User: What is the target, and where does the binder sit on it?

Model: The target is a BolA/IbaG family iron-sulfur metabolism protein, possibly just one domain of it. The site spans its C-terminal helix and tail and the neighbouring strands. Everything said here about structure and binding comes from computational prediction rather than measurement.

User: The binder is a nanobody, and both chains are numbered sequentially, without an antibody numbering scheme.

Target: MKVTPDNVKGYIQQGLECEYIEVDGDGRHFDAVIVSKAFEGKGLLQQQRLVFQVLGDRMEIIHALSMQTFTPEQWAKRA

Starting nanobody: QVQLVESGGGLVQAGGSLRLSCAASGFTSSIQVMGWYRQAPGKEREFVAAILTFGGLTYYADSVKGRFTISRDNAKNTVYLQMNSLKPEDTAVYYCAVYVPSKRSGLLSTSYWGQGTQVTVSS

Folding the sequences together gives this model.
């Protein structure tokens, strides 16, 4: 099965409510930007771990995923 | 061509009010965040307020909570900053900032900044 950026986005959204999410990639290497209230109170490592937990075994077909995770407040205060 | 046009700055006495506006035009991508920053002489630029275009959530610096209100007009891509109970320490150049998505891998977003509008609060 060929994995697309839209597939990866959908997999994340199935287990995580996102105020904003975008995924880009070439089918082998993917980059994601994820904004979720679920990240509140978590450090960066904990936020990314949550996303990997949501993806579970699907990481086997995604191959490579880099991500930037934000709470809505972190997202709003970017500069 | 992308443009951010700020207005509403000026000179006001302490306790007074001003309303800043920032009209955004020429954007082809959806704007994610609209906000205000300020910079006083000799200080670093600091966050004042922001509004997320998705969901309408607002955030403020602690120093302005309860005095300033950010809002926007979705139809005009215009953001406003209502500044009440102004203090001399609010004196600064106020910059509008707009964040849009970046398509480039590893980038969060592209930011655009206005030229700034001076706000001076006299004691």
């Amino acid at each position: 099965m060929k994995v697309t950026p839209d597939n990866v986005k959908g997999y994340i959204q199935q287990g995580l409510e996102c105020e904003y999410i975008e995924v880009d990639g070439d089918g082998r290497h993917f980059d994601a930007v994820i904004v979720s209230k679920a990240f509140e109170g978590k450090g960066l490592l904990q936020q990314q771990r949550l996303v990997f937990q949501v993806l579970g075994d699907r990481m086997e077909i995604i191959h490579a995923l880099s991500m930037q995770t934000f709470t809505p407040e972190q997202w709003a205060k970017r500069a | 061509q992308v443009q951010l046009v700020e207005s509403g700055g000026g000179l006001v006495q302490a306790g007074g009010s001003l309303r800043l506006s920032c009209a955004a035009s020429g954007f082809t991508s959806s704007i994610q965040v609209m906000g205000w920053y300020r910079q006083a002489p000799g200080k670093e630029r600091e966050f004042v307020a922001a509004i997320l275009t998705f969901g309408g959530l607002t955030y403020y610096a602690d120093s302005v909570k309860g005095r300033f209100t950010i809002s926007r007009d979705n139809a005009k891509n215009t953001v406003y900053l209502q500044m009440n109970s102004l203090k001399p320490e609010d004196t600064a150049v106020y910059y509008c900032a707009v964040y849009v998505p970046s398509k480039r891998s590893g980038l969060l977003s592209t930011s655009y900044w206005g030229q700034g509008t001076q706000v001076t609060v006299s004691s």

What happens with binder Tyr59 to Leu, in CDR2?

Model: Predicted affinity is lower, so the starting design remains the running best. Tyr59 lies against the target's Pro72, Glu73 and Ala76, while the leucine design cannot be placed with confidence. A broad ring probably covers this helix surface better than a branched chain.

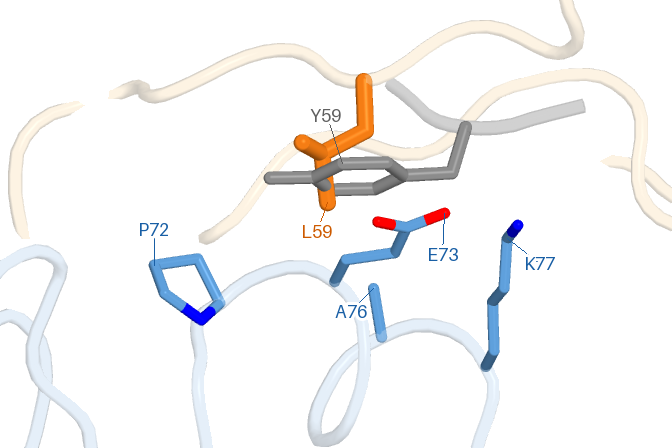
Tyr59 to Leu near target Pro72, Glu73, Ala76 and Lys77, with the old side chain gray, the new orange and target residues blue. Here and below, any dashes link polar atoms that lie close in one sampled model; only those that persist from model to model count as bonds in the text.

User: And Pro101 to Leu, in CDR3?

Model: This design ranks higher and becomes the running best. Proline makes no lasting contact, whereas leucine reaches the target's Tyr20, Glu22 and Val33. Binder Val33, Phe54 and Lys103 also gain contacts. The added nonpolar packing appears to outweigh binder Gln32's lost hydrogen bonds to target Tyr20 and Arg78.

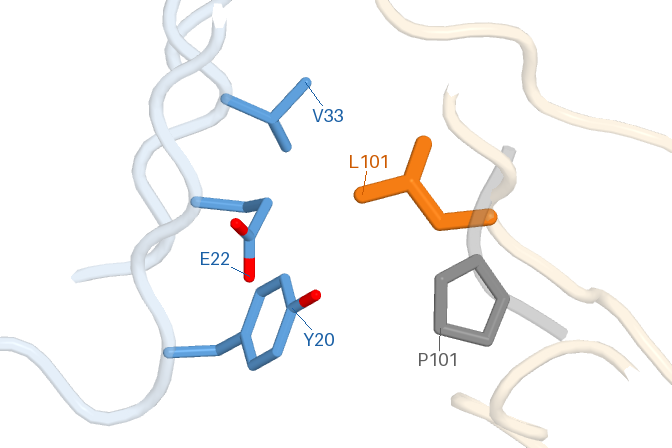
Pro101 to Leu beside target Tyr20, Glu22 and Val33.

User: With Leu101 in place, what does Tyr59 to Ala do?

Model: Predicted affinity decreases sharply. No reliable binding pose emerges, plausibly because a methyl group cannot replace the ring's coverage of target Pro72, Glu73 and Ala76.

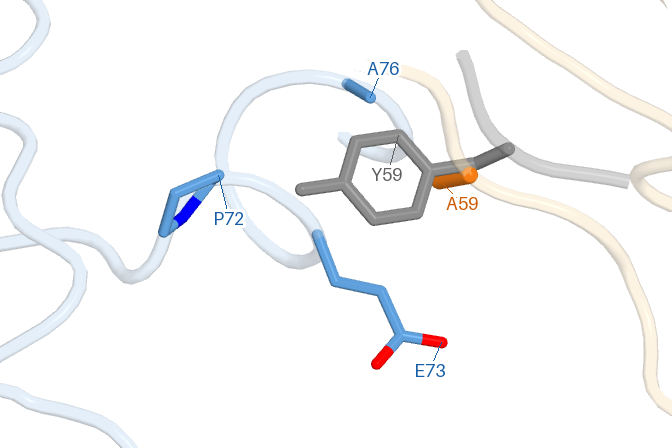
Tyr59 to Ala beside target Pro72, Glu73 and Ala76.

User: How does Leu52 to Gly, in CDR2, fare?

Model: It ranks far lower. Leu52 rests on the target's Pro72 and Ala76, and without its side chain the nanobody's placement becomes uncertain. Glycine likely leaves a gap against the helix and may also loosen the loop.

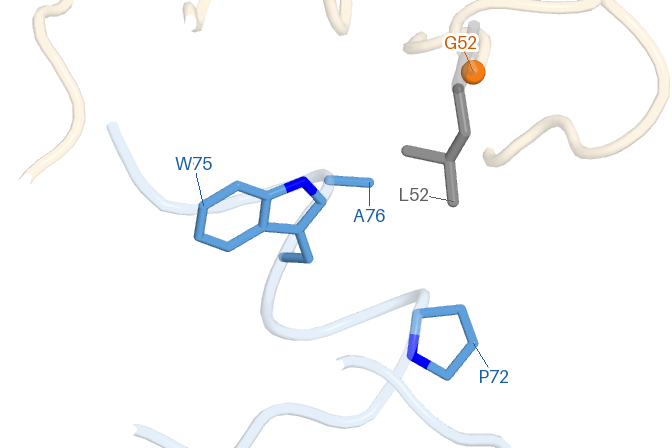
Leu52 to Gly, laid onto the earlier design's pose, near target Pro72, Trp75 and Ala76.

User: What about Gln32 to Leu, in CDR1?

Model: Predicted affinity is essentially unchanged, and the running best keeps glutamine. Both side chains lie against target Tyr20 and Trp75. Binder Leu107 picks up target Val23 while binder Phe54 loses target Val35, which may amount to an even trade.

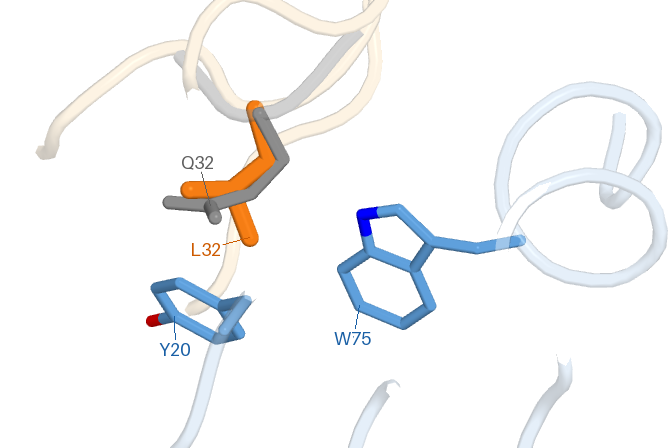
Gln32 to Leu beside target Tyr20 and Trp75.

User: What comes of Ala50 to Ile, in CDR2?

Model: The predicted effect is strongly negative. Binder Ala50 meets target Ala76, and the isoleucine design has no dependable pose. Two alanines allow a close approach, so the extra bulk probably holds the helix away.

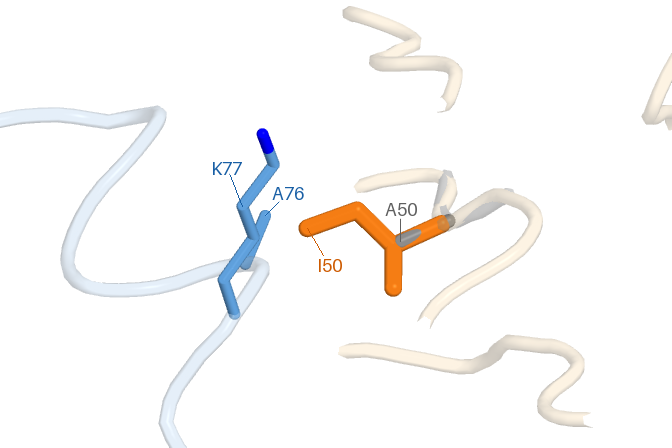
Ala50 to Ile, laid onto the earlier design's pose, near target Ala76 and Lys77.

User: And the binder's Val33 to Met, in CDR1?

Model: This substitution is predicted to weaken binding greatly. Valine nestles against target Trp75 and Ala76, but methionine leaves the pose unresolved. The space may be too tight for a longer side chain.

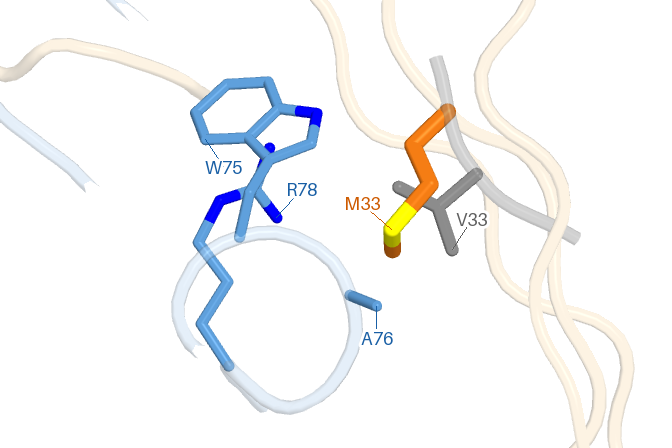
Binder Val33 to Met near target Trp75, Ala76 and Arg78.

User: How does Tyr59 to His compare with the running best?

Model: Predicted affinity is much lower, with no trustworthy pose. Histidine is aromatic, but smaller and more polar than tyrosine. Taken with leucine and alanine, this suggests that target Pro72, Glu73 and Ala76 need the larger ring's reach.

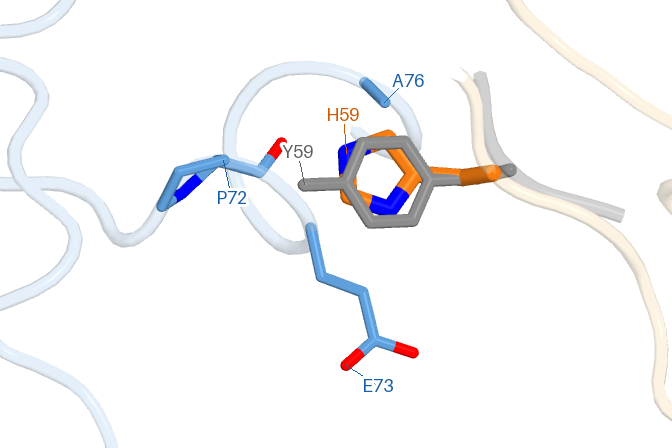
Tyr59 to His beside target Pro72, Glu73 and Ala76.

User: What does binder Val33 to Ile do?

Model: It ranks lower. Isoleucine keeps valine's contacts with target Trp75 and Ala76, and binder Leu52 gains Trp75, so the contacts alone do not explain the drop. As with methionine, crowding is possible.

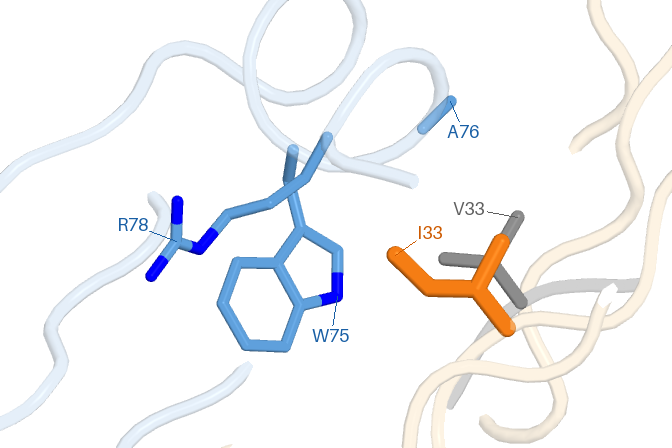
Binder Val33 to Ile near target Trp75, Ala76 and Arg78.

User: What about Phe54 to Gly, in CDR2?

Model: The predicted effect is roughly neutral, and phenylalanine stays. Its ring touches target Glu19, Tyr20, Val35 and Trp75, while glycine holds no contact. Binder Leu52 now reaches Trp75, but it is unclear why losing so much packing costs so little.

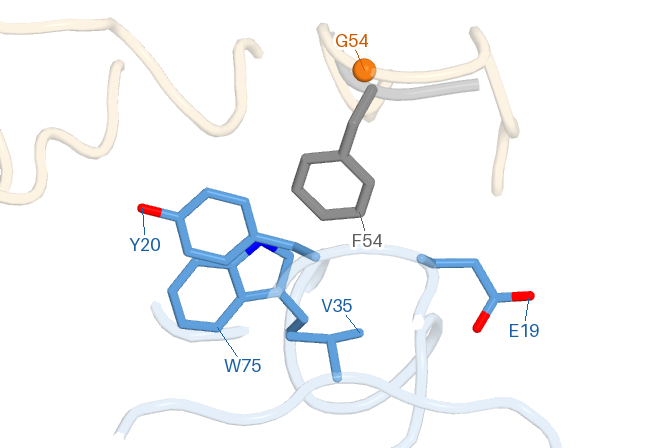
Phe54 to Gly near target Glu19, Tyr20, Val35 and Trp75.

User: And Ser111 to Thr, in CDR3?

Model: Predicted affinity increases greatly, making this the running best. Serine has no stable contact, and threonine only grazes the target's terminal Ala79. However, binder Gln32 now hydrogen-bonds to target Tyr20 and Trp75. The benefit may be indirect, with the β-branched threonine steadying CDR3 and its neighbours.

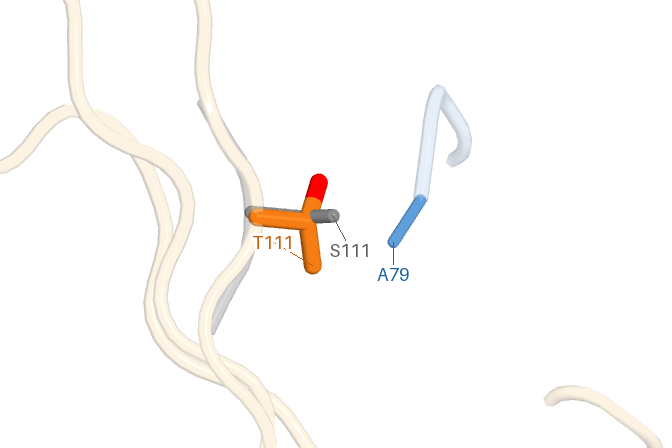
Ser111 to Thr beside target Ala79.

User: With Thr111 carried forward, how does Gln32 to Tyr fare?

Model: The design ranks much lower. Glutamine's hydrogen bonds to target Tyr20 and Trp75 disappear; tyrosine lies against Trp75 and Arg78 and hydrogen-bonds to Arg78 instead. Binder Phe54 also loses target Glu19, Val35 and Trp75. Since leucine is tolerated in an earlier design, the ring's bulk may be the main problem.

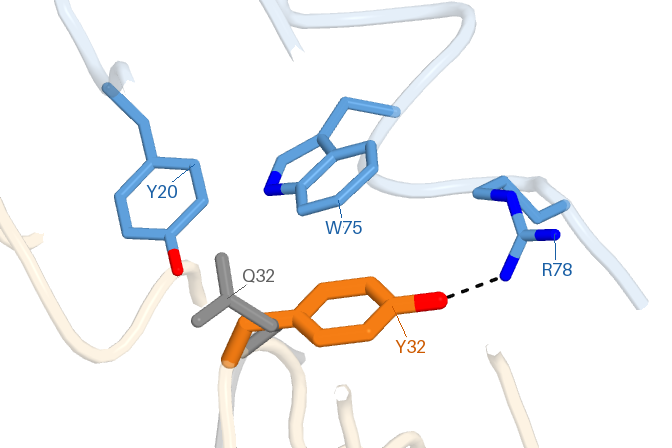
Gln32 to Tyr near target Tyr20, Trp75 and Arg78.

User: What happens with Tyr99 to Leu, in CDR3?

Model: It is predicted to strengthen binding substantially and becomes the running best. Leucine keeps tyrosine's packing on target Trp75 and Arg78 but gives up the hydrogen bond to Arg78. Binder Leu107 gains a backbone hydrogen bond to target Gln68, while binder Ser109 and Thr111 settle against Trp75 and Ala79, respectively. The smaller side chain seems to let CDR3 sit closer.

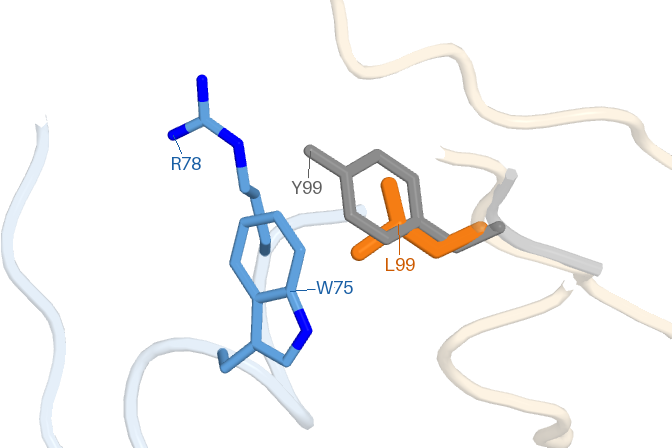
Tyr99 to Leu beside target Trp75 and Arg78.

User: From there, what does Leu99 to Gly do?

Model: Predicted affinity decreases steeply. Glycine loses target Trp75 and only brushes Arg78. Binder Gln32 loses both hydrogen bonds and binder Ser109 leaves Trp75, suggesting that leucine supports the surrounding contacts too.

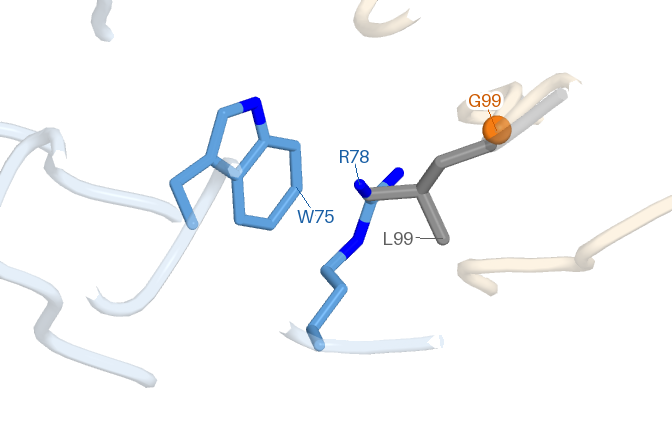
Leu99 to Gly near target Trp75 and Arg78.

User: And Leu99 to Glu?

Model: The predicted effect is large and negative. Glutamate forms a salt bridge with target Arg78 and a hydrogen bond to the backbone of Ala79, but gives up Trp75. The hydrogen bonds from binder Gln32 go, as does the one from binder Leu107 to target Gln68. Pairing charges apparently cannot repay the lost packing and the cost of stripping water from a carboxylate.

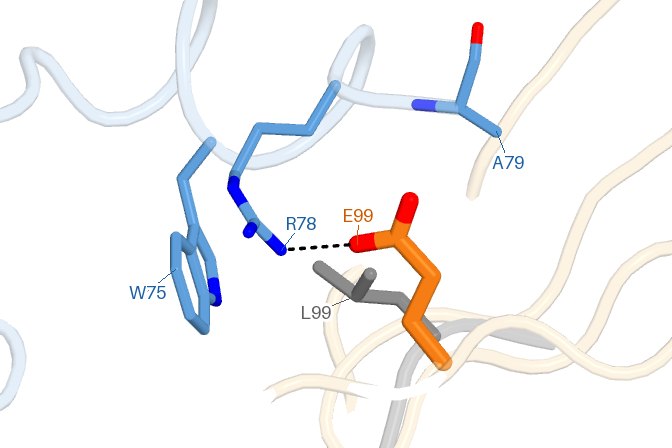
Leu99 to Glu near target Trp75, Arg78 and Ala79.

User: How about Leu99 to Ile?

Model: Predicted affinity is lower. Isoleucine touches target Arg78 and Ala79 but misses Trp75, which binder Ser109 also loses. The two isomers are similarly hydrophobic, so shape probably decides: leucine branches farther from the backbone and reaches the tryptophan.

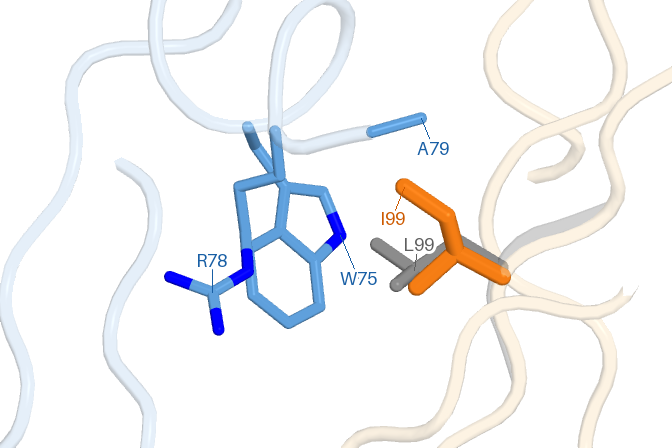
Leu99 to Ile near target Trp75, Arg78 and Ala79.

User: What is the effect of Leu107 to Val, in CDR3?

Model: It is predicted to weaken binding severely. Leucine spans the target's Glu22, Asp24, Asp31, Ala32 and Val33, with backbone hydrogen bonds to Asp31 and Gln68. Valine merely packs against target Val33 and Gln68. Binder Gln32 loses its hydrogen bonds and binder Leu101 loses target Glu22, so the shorter residue likely unseats the loop.

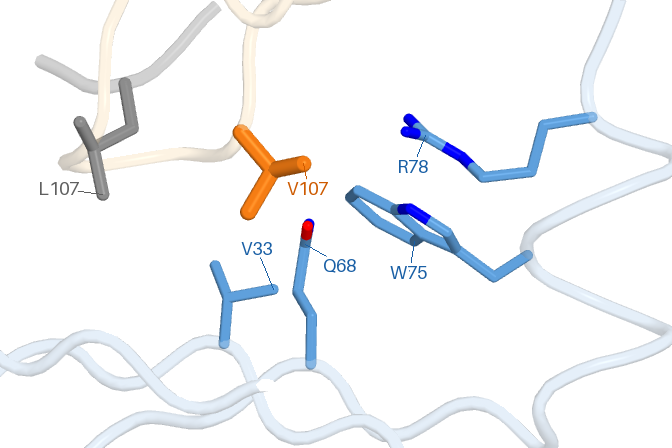
Leu107 to Val, with the old binder laid onto the new pose, near target Val33, Gln68, Trp75 and Arg78.

User: And Phe54 to Leu?

Model: This design ranks lower. Leucine only skims target Glu19 and Tyr20, losing the ring's contacts with Val35 and Trp75. Binder Leu52 gains Trp75, but binder Gln32 loses its hydrogen bond there and binder Ser109 its packing. Glycine is neutral in an earlier design, so lost ring contacts alone may not explain this.

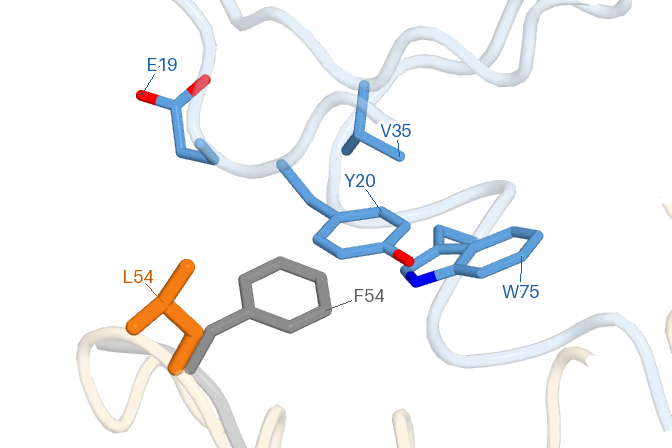
Phe54 to Leu near target Glu19, Tyr20, Val35 and Trp75.

User: Which design is best overall?

Model: The one combining Pro101 to Leu, Ser111 to Thr and Tyr99 to Leu, all in CDR3. Its predicted affinity is far higher than the starting design's, and its interface is modelled with confidence.

Final nanobody: QVQLVESGGGLVQAGGSLRLSCAASGFTSSIQVMGWYRQAPGKEREFVAAILTFGGLTYYADSVKGRFTISRDNAKNTVYLQMNSLKPEDTAVYYCAVLVLSKRSGLLSTTYWGQGTQVTVSS

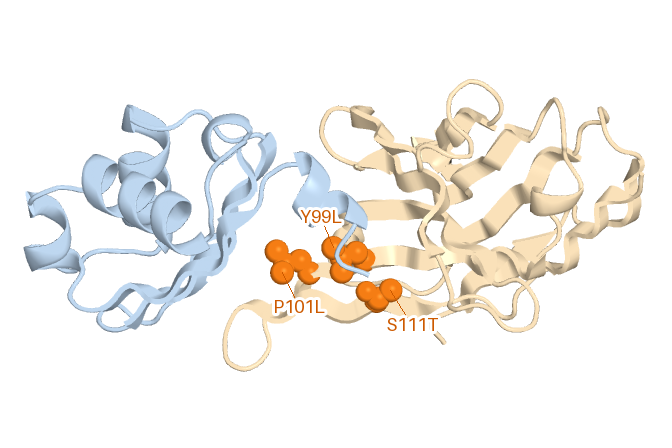
The whole final complex, target pale blue and binder pale orange, with side chains that differ from the start as orange spheres.

User: So what does this target want from a binder?

Model: The predictions favor closely fitted, mostly nonpolar packing on both helix and strands. Against the target's Pro72, Glu73, Trp75 and Ala76, they favor tyrosine's broad ring at binder position 59, leucine at 52, a small alanine at 50 and a compact valine at 33.

In CDR3, they favor leucine at 99 against target Trp75 and Arg78, leucines at 101 and 107 across the strands around target Glu22 and Val33, and threonine at 111 beside target Ala79. Binder Gln32 adds hydrogen bonds to target Tyr20 and Trp75, while binder Phe54's importance is less certain.

They disfavor extra bulk at binder positions 33 and 50, tyrosine at 32, smaller side chains at 52, 59 and 107, and any substitution at 99 that gives up target Trp75, even for a salt bridge.